Side-chain edits to a minibinder against a thioesterase-like protein

This site posed a problem of mixed chemistry. Exposed tryptophan, proline, leucine and methionine side chains lay among numerous arginines, so a binder had to cover nonpolar surface while accommodating charged groups that are costly to remove from water. The target was a thioesterase-like superfamily protein from Albimonas, possibly a single domain of it.

Target sequence: MYPVVRVMREMRRAGRLPALAPGETHVTRTRCWPQDLDTAWELNNGRSLTLFDMARMAVLRRCGVVELMKARGLSVAVAGSAVTYRKRVRLMDRIELHATIVGCDARFTYVDHVLYANGVPAHGLYARMALFDGSGIRPTAELFADRLEPGWRAPLPEPIAAWADSEAHRAWPPAAAAARAAA

The starting binder, a 64-residue design with three helices, had the sequence: MKEDIEKLKQFIKKIKNPKLKKLLKAYLKFLENYDKLSPKEKEEMKKIREQVDEIVYEYEEEEE

Predicted starting complex, target first:
């Protein structure tokens, strides 16, 4: 179940906080509540992504991206992500979700995330966001042309750049789907 | 797990919000007896989880 109320409240809170630039981190504080657990009694892998979405929307707001979307009639979507689950997150653990816009390539805006459980890094997420309208994905150079903060034009951190490069090698349609269509 | 149950017990003692405290006490009772729960009781436990999800933002906003 998507935690609509938690997300809406976090978005409102983000709107009251000072603006952030790329490279600066938004922190969302929560807990691993009973509803966040899976049948193995740890934070559900999908719920972890939902919690990251809450923090990501907040950092997008604080960096002026939500205002840009409204002004230009744009939508936003996660165009891809890479998640790592390194440690279990257990019932009532204190959670900090750190979300940082770390730069762009031609088509995507990248957000780096870490979930800390009781101060210990437990889950990590790279996400690439597409801003789009009826014409398709809008080029990031166009979207952020008038932004003065240098982080909009900074090179992506090496691990995220490597991930983005690996995604460029992902065939679409996938090989299995192409093989099925040819048969 | 026994450690998770004890952690929840200690947390419940600190809760000031009466609605959240009541819900977590009910959840704790189901959690302590999970192996003995009927299908009806498991469904009731699920409903408590959903109710907690709806109100935890109040606690997190007011947390000091």
């Amino acid at each position: 179940m998507y935690p609509v109320v938690r997300v809406m409240r976090e978005m409102r809170r983000a709107g009251r906080l000072p603006a952030l630039a790329p490279g600066e981190t938004h922190v969302t504080r929560t807990r691993c509540w009973p509803q966040d657990l899976d049948t193995a009694w740890e934070l559900n892998n999908g719920r972890s992504l939902t919690l990251f979405d809450m923090a990501r929307m907040a950092v997008l707001r604080r960096c002026g991206v939500v205002e840009l979307m409204k002004a230009r009639g744009l939508s936003v979507a996660v165009a891809g992500s890479a998640v790592t689950y390194r440690k279990r997150v257990r019932l009532m653990d204190r959670i900090e979700l750190h979300a940082t816009i770390v730069g762009c390539d031609a088509r995507f805006t990248y957000v780096d995330h870490v979930l800390y459980a009781n101060g210990v890094p437990a889950h990590g997420l790279y996400a690439r966001m597409a801003l789009f309208d009826g014409s398709g994905i809008r080029p990031t150079a166009e979207l952020f042309a008038d932004r003065l903060e240098p982080g909009w034009r900074a090179p992506l951190p090496e691990p995220i750049a490597a991930w983005a490069d690996s995604e460029a090698h992902r065939a679409w349609p996938p090989a299995a789907a192409a093989a099925r269509a040819a048969a | 797990m026994k450690e998770d149950i004890e952690k929840l017990k200690q947390f419940i003692k600190k809760i000031k919000n009466p609605k959240l405290k009541k819900l977590l006490k009910a959840y704790l009772k189901f959690l302590e007896n999970y192996d003995k729960l009927s299908p009806k009781e498991k469904e009731e436990m699920k409903k408590i989880r959903e109710q907690v999800d709806e109100i935890v933002y109040e606690y997190e906003e007011e947390e000091e």

All structures and outcomes were computed, with each effect inferred by comparing predicted interfaces, and none was measured. Each variant was made from, and judged against, the best design so far, called the template. Edited positions always refer to the binder.

1. M to H at position 1, with R to P at position 49, ranked worse. In the third helix, binder R49 had hydrogen-bonded to the backbone of target P34 and L37. Proline stayed against target P34 and Q35 but could not donate those bonds, and it may have strained the helix. At the N terminus, histidine lay against target W41, whereas methionine had only grazed target R90. The two effects could not be separated, and the starting design remained the template.

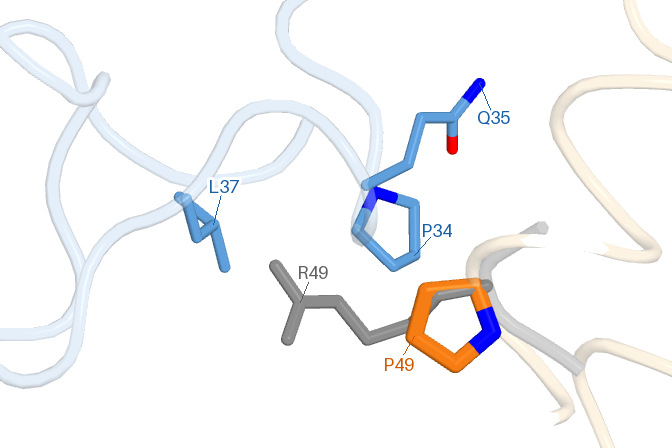
R to P at position 49 beside target P34, Q35 and L37, with the old side chain in gray, the new one in orange and target residues in blue. Each close-up shows one of several predicted models, with close polar atoms joined by dashes; the description keeps to bonds found in a majority of the models.

2. R to A at position 49, with E to Q at position 64, raised predicted affinity. Alanine also gave up the backbone hydrogen bonds while keeping contact with target P34 and Q35, so those bonds appeared dispensable. Unlike proline, it suits the middle of a helix. At the C terminus, glutamine formed a hydrogen bond to target R13, where glutamate had lacked a steady partner. Either edit could have supplied the gain, and both entered the template.

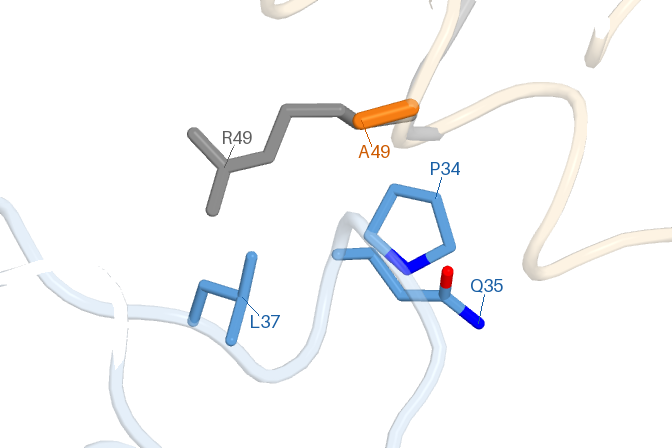
R to A at position 49, with target P34, Q35 and L37.

3. With D to G at position 4, Y to F at position 27 and Y to F at position 59, the modelled interface deteriorated. Glycine in the first helix lost the salt bridge to target R90 and most of the contact with target L91. Binder K7 also lost its hydrogen bond to that leucine's backbone. The phenylalanines preserved the ring contacts, position 27 with target P34 (adding Q35) and position 59 with target W33. This made the flexible glycine a plausible, though unisolated, cause. None of the edits was kept.

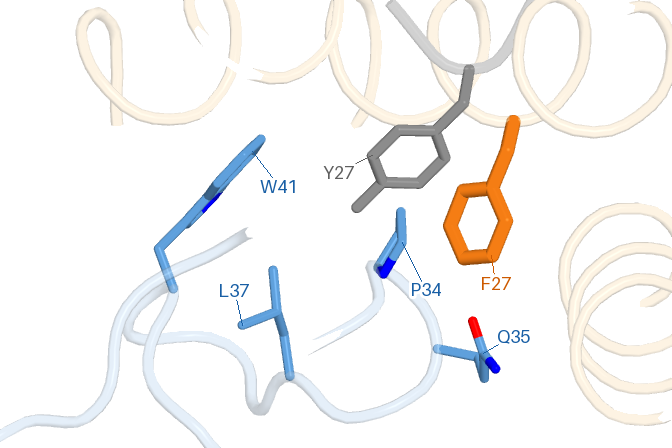
Y to F at position 27, with target P34, Q35, L37 and W41.

4. Y to N at position 34, with M to F at position 45, was expected to hurt severely. The original residues, on the second and third helices, had both rested against target W41. The variant could not be placed reliably on the target, so its contacts were unknown. Small, polar asparagine may have uncovered the indole, or rigid phenylalanine may have failed to fit where methionine could bend. The template was unchanged.

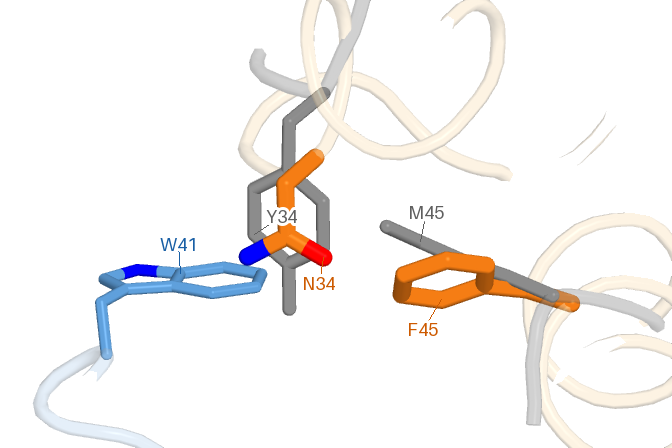
Y to N at position 34 and M to F at position 45 near target W41, with the variant laid onto the earlier design's pose.

5. Predicted affinity was far lower after D to R at position 53, E to Q at position 60 and E to A at position 63. Binder D53 had formed salt bridges with target R6 and R47 and a hydrogen bond to Q35, whereas arginine merely leaned on Q35. Binder E60 had hydrogen-bonded to target T30, W33 and the R31 backbone; glutamine lost these bonds and only brushed target R6 and R9. Alanine exchanged a salt bridge with target R31 for contact with W33. Removing acids and adding a positive charge probably suited this arginine-rich surface poorly, and all three edits were discarded.

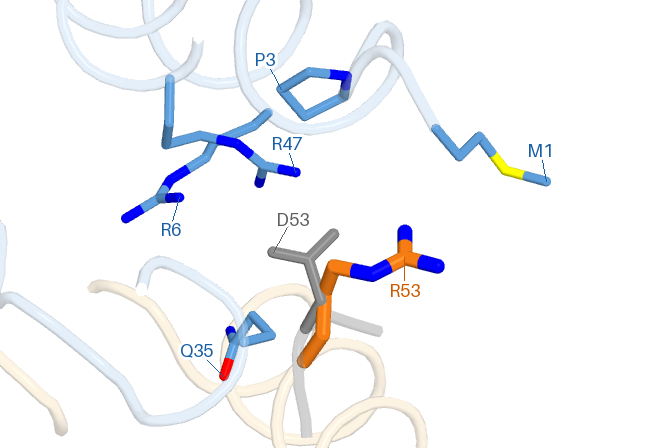
D to R at position 53, with target residues including R6, Q35 and R47.

6. L to M at position 31 left the ranking about the same. From the second helix, leucine had touched target W41, and the longer methionine reached target L91 as well. Elsewhere, binder L20 lost contact with target W33. The position evidently tolerated either nonpolar side chain, and the template kept its leucine.

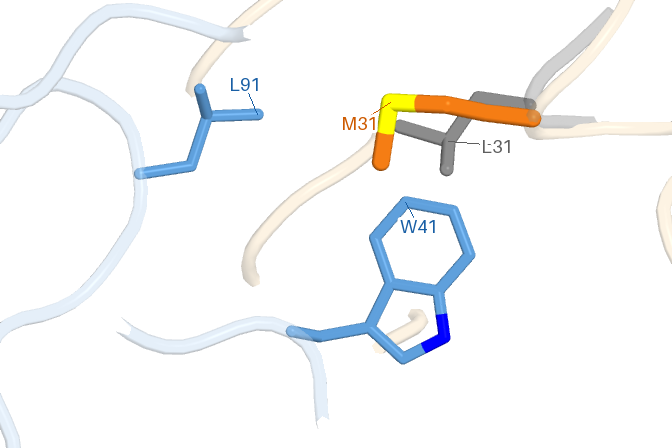
L to M at position 31, with target W41 and L91.

7. L to Y at position 24 ranked worse. Tyrosine retained this second-helix position's contact with target P34 and added a hydrogen bond to target Q35. However, binder K7 lost its salt bridge with target D93, and binder L8 moved from target L91 and M92 toward P34. The bulky ring seemed to have shifted the first helix, costing more than the new bond returned. Leucine was retained.

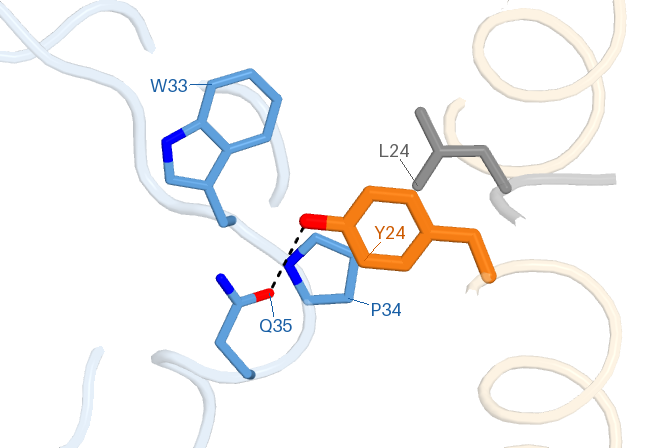
L to Y at position 24, with target W33, P34 and Q35.

8. The modelled interface improved with Y to P at position 57. Tyrosine, late in the third helix, had lain against target V5 and R9, while proline sat against V5 and R6. The salt bridge from binder E63 to target R31 disappeared. A compact ring may have fitted better against the target helix, although the contacts did not clearly explain the gain and proline usually disturbs helices. This single edit joined the template.

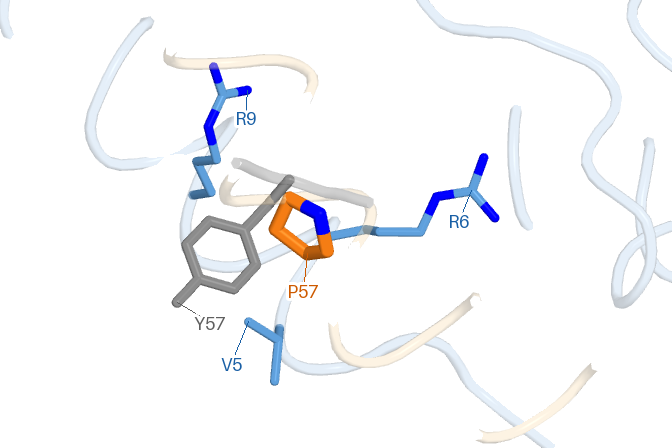
Y to P at position 57, with target V5, R6 and R9.

9. L to N at position 24, Y to D at position 27 and E to G at position 60 ranked far worse, and no dependable binding arrangement was predicted. Binder L24 and Y27 had covered target P34, which offers little to polar replacements. Glycine had no side chain to reproduce the hydrogen bonds from binder E60 to target T30, R31 and W33. Any of these losses could have been decisive, and none of the edits was carried forward.

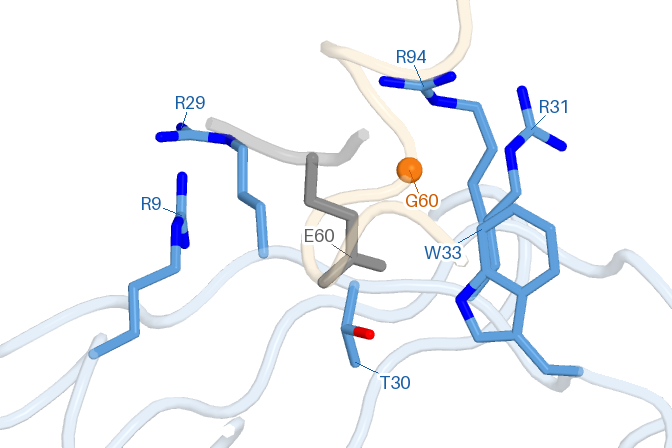
E to G at position 60 near target T30, R31 and W33, with the variant laid onto the earlier design's pose.

10. D to L at position 4, with V to I at position 52, lowered predicted affinity. Leucine surrendered the salt bridge to target R90, stayed against L91 and reached W41. In the third helix, valine had only skimmed target W33, P34 and Q35. Isoleucine settled against P34, while binder A49 lost its contact there. The extra bulk may have displaced that neighbour, but the lost salt bridge was also a candidate. The template stood.

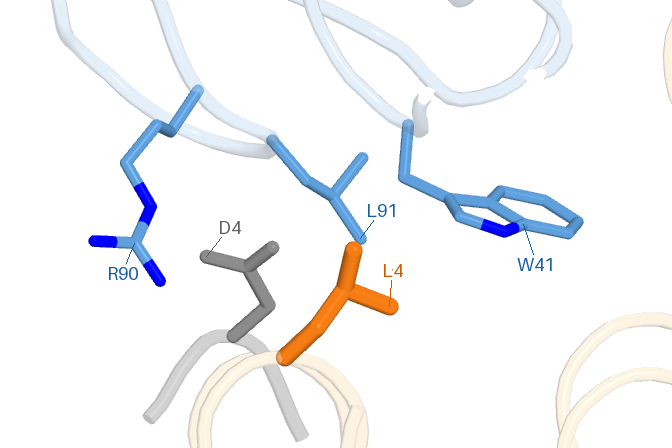
D to L at position 4, with target W41, R90 and L91.

11. D to L at position 4, L to M at position 31 and D to G at position 53 together ranked better. Leucine traded the salt bridge for nonpolar contact with target W41 and R90, and methionine spanned target W41 and L91. Glycine gave up the salt bridge to target R6 and the hydrogen bond to Q35, but also removed a negative charge close to target D36. Binder Q64 gained a hydrogen bond to the target R29 backbone. Because L4 had appeared in a poorer variant and M31 had been neutral alone, the gain probably depended on glycine or on the combination. All three entered the template.

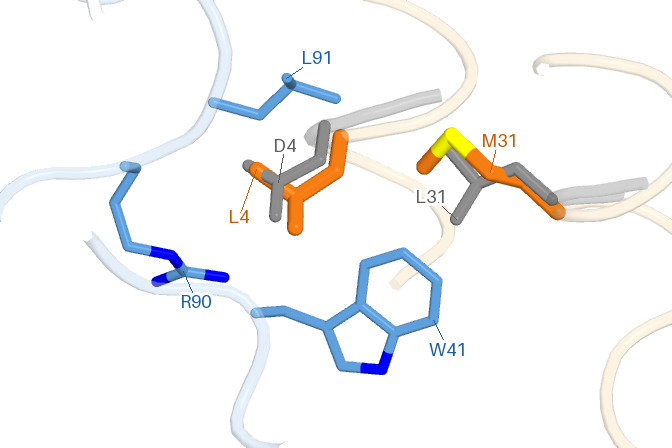
D to L at position 4 and L to M at position 31, with target W41, R90 and L91.

12. The modelled interface deteriorated sharply with L to D at position 4, G to D at position 53 and P to F at position 57. The aspartates recovered salt bridges, position 4 with target R90 and position 53 with target R6 and R47, although D53 again approached the like-charged target D36. Phenylalanine met target V5 and R9, as tyrosine once had, in place of proline's V5 and R6. Restored salt bridges thus did not ensure a better prediction. The result was consistent with a preference for proline over an aromatic ring at position 57, without isolating it. The edits were dropped.

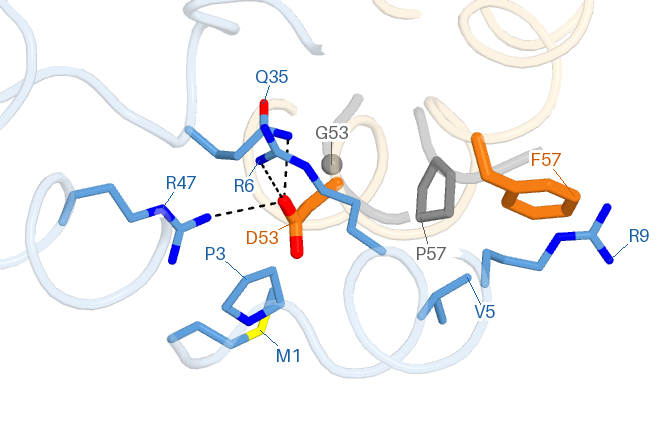
G to D at position 53 and P to F at position 57, with target residues including V5, R6, R9, Q35 and R47.

13. K to R at position 7, with K to R at position 9, made no appreciable difference to predicted affinity. In the first helix, arginine at position 7 preserved the salt bridge to target D93 and the hydrogen bond to the L91 backbone, but lost contact with target M92 and came near the positive target R90. Position 9 had no steady target partner with either residue. Both lysines stayed.

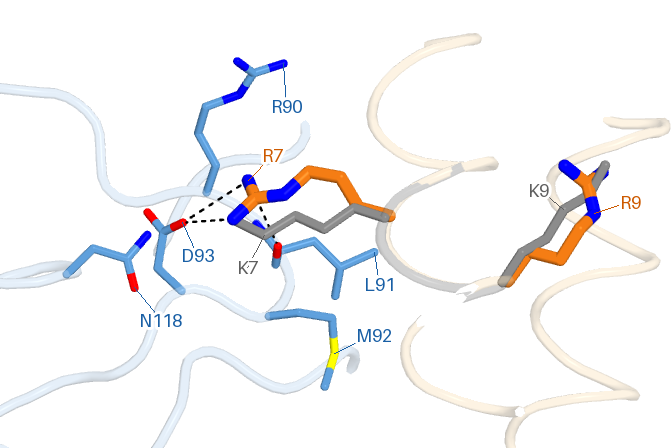
K to R at positions 7 and 9, with target residues including R90, L91, M92 and D93.

14. K to F at position 7, with Y to L at position 34, was expected to hurt. Phenylalanine kept the contact with target M92 but could bond with neither target D93 nor the L91 backbone. Leucine still touched target W41, as tyrosine had. The missing polar bonds were the likelier cause, though the smaller side chain at position 34 may have contributed. Neither edit was adopted.

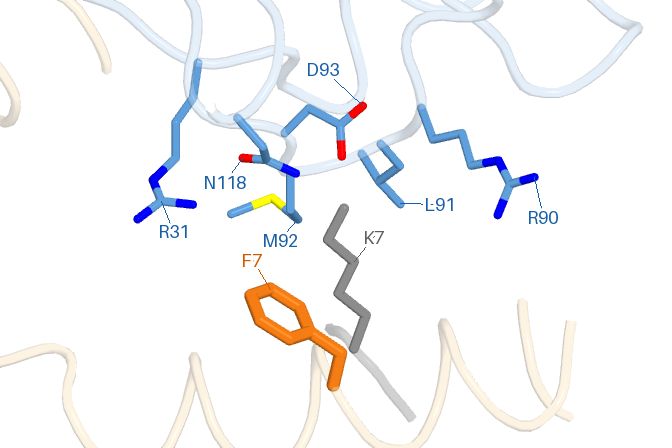
K to F at position 7, with target residues including L91, M92 and D93.

15. E to M at position 62 ranked about level with the template. Neither side chain at this third-helix position held a steady contact with the target, which probably explained why exchanging a charge for a nonpolar group mattered little. Glutamate was retained.

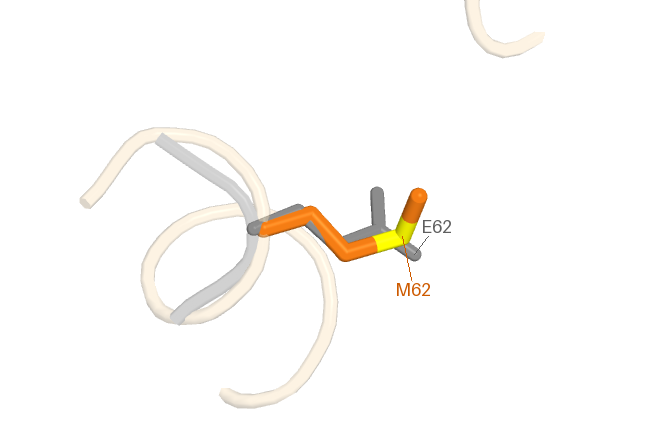
E to M at position 62, with no target residue close enough to be drawn.

The best design overall was variant 11, which ranked far better than the start and had a confidently predicted interface. It carried the new residues L4, M31, A49, G53, P57 and Q64.

Final sequence: MKELIEKLKQFIKKIKNPKLKKLLKAYLKFMENYDKLSPKEKEEMKKIAEQVGEIVPEYEEEEQ

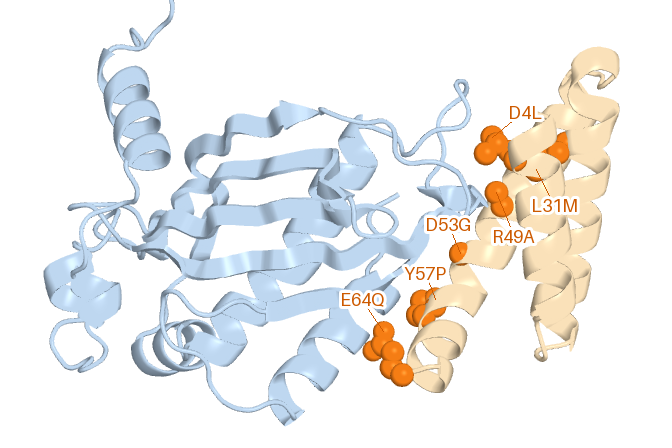
The final complex, with the target in pale blue, the binder in pale orange and side chains that differ from the start as orange spheres.

The predictions favored nonpolar and aromatic cover over the target's exposed hydrophobic residues. Binder L4, Y27, M31, Y34 and M45 surrounded target W41; binder F11, L20, V56 and Y59 met target W33; binder L24, Y27 and A49 covered target P34; and binder L8 lay against target L91 and M92. They also favored retaining selected polar partners: lysine or arginine at position 7 for target D93 and the L91 backbone, and glutamate at position 60 for target T30, R31 and W33. Binder E61, which paired with target R9 and R12, was never varied. Compact residues at positions 49, 53 and 57 accompanied the gains, although only proline at position 57 was tested alone.

The predictions disfavored tyrosine at position 24 and, with less certainty because the edits were combined, an aromatic ring at position 57, proline at position 49, small polar residues over target P34 or W41, loss of the polar bonds at position 7, and replacement of third-helix acids with a net gain of positive charge.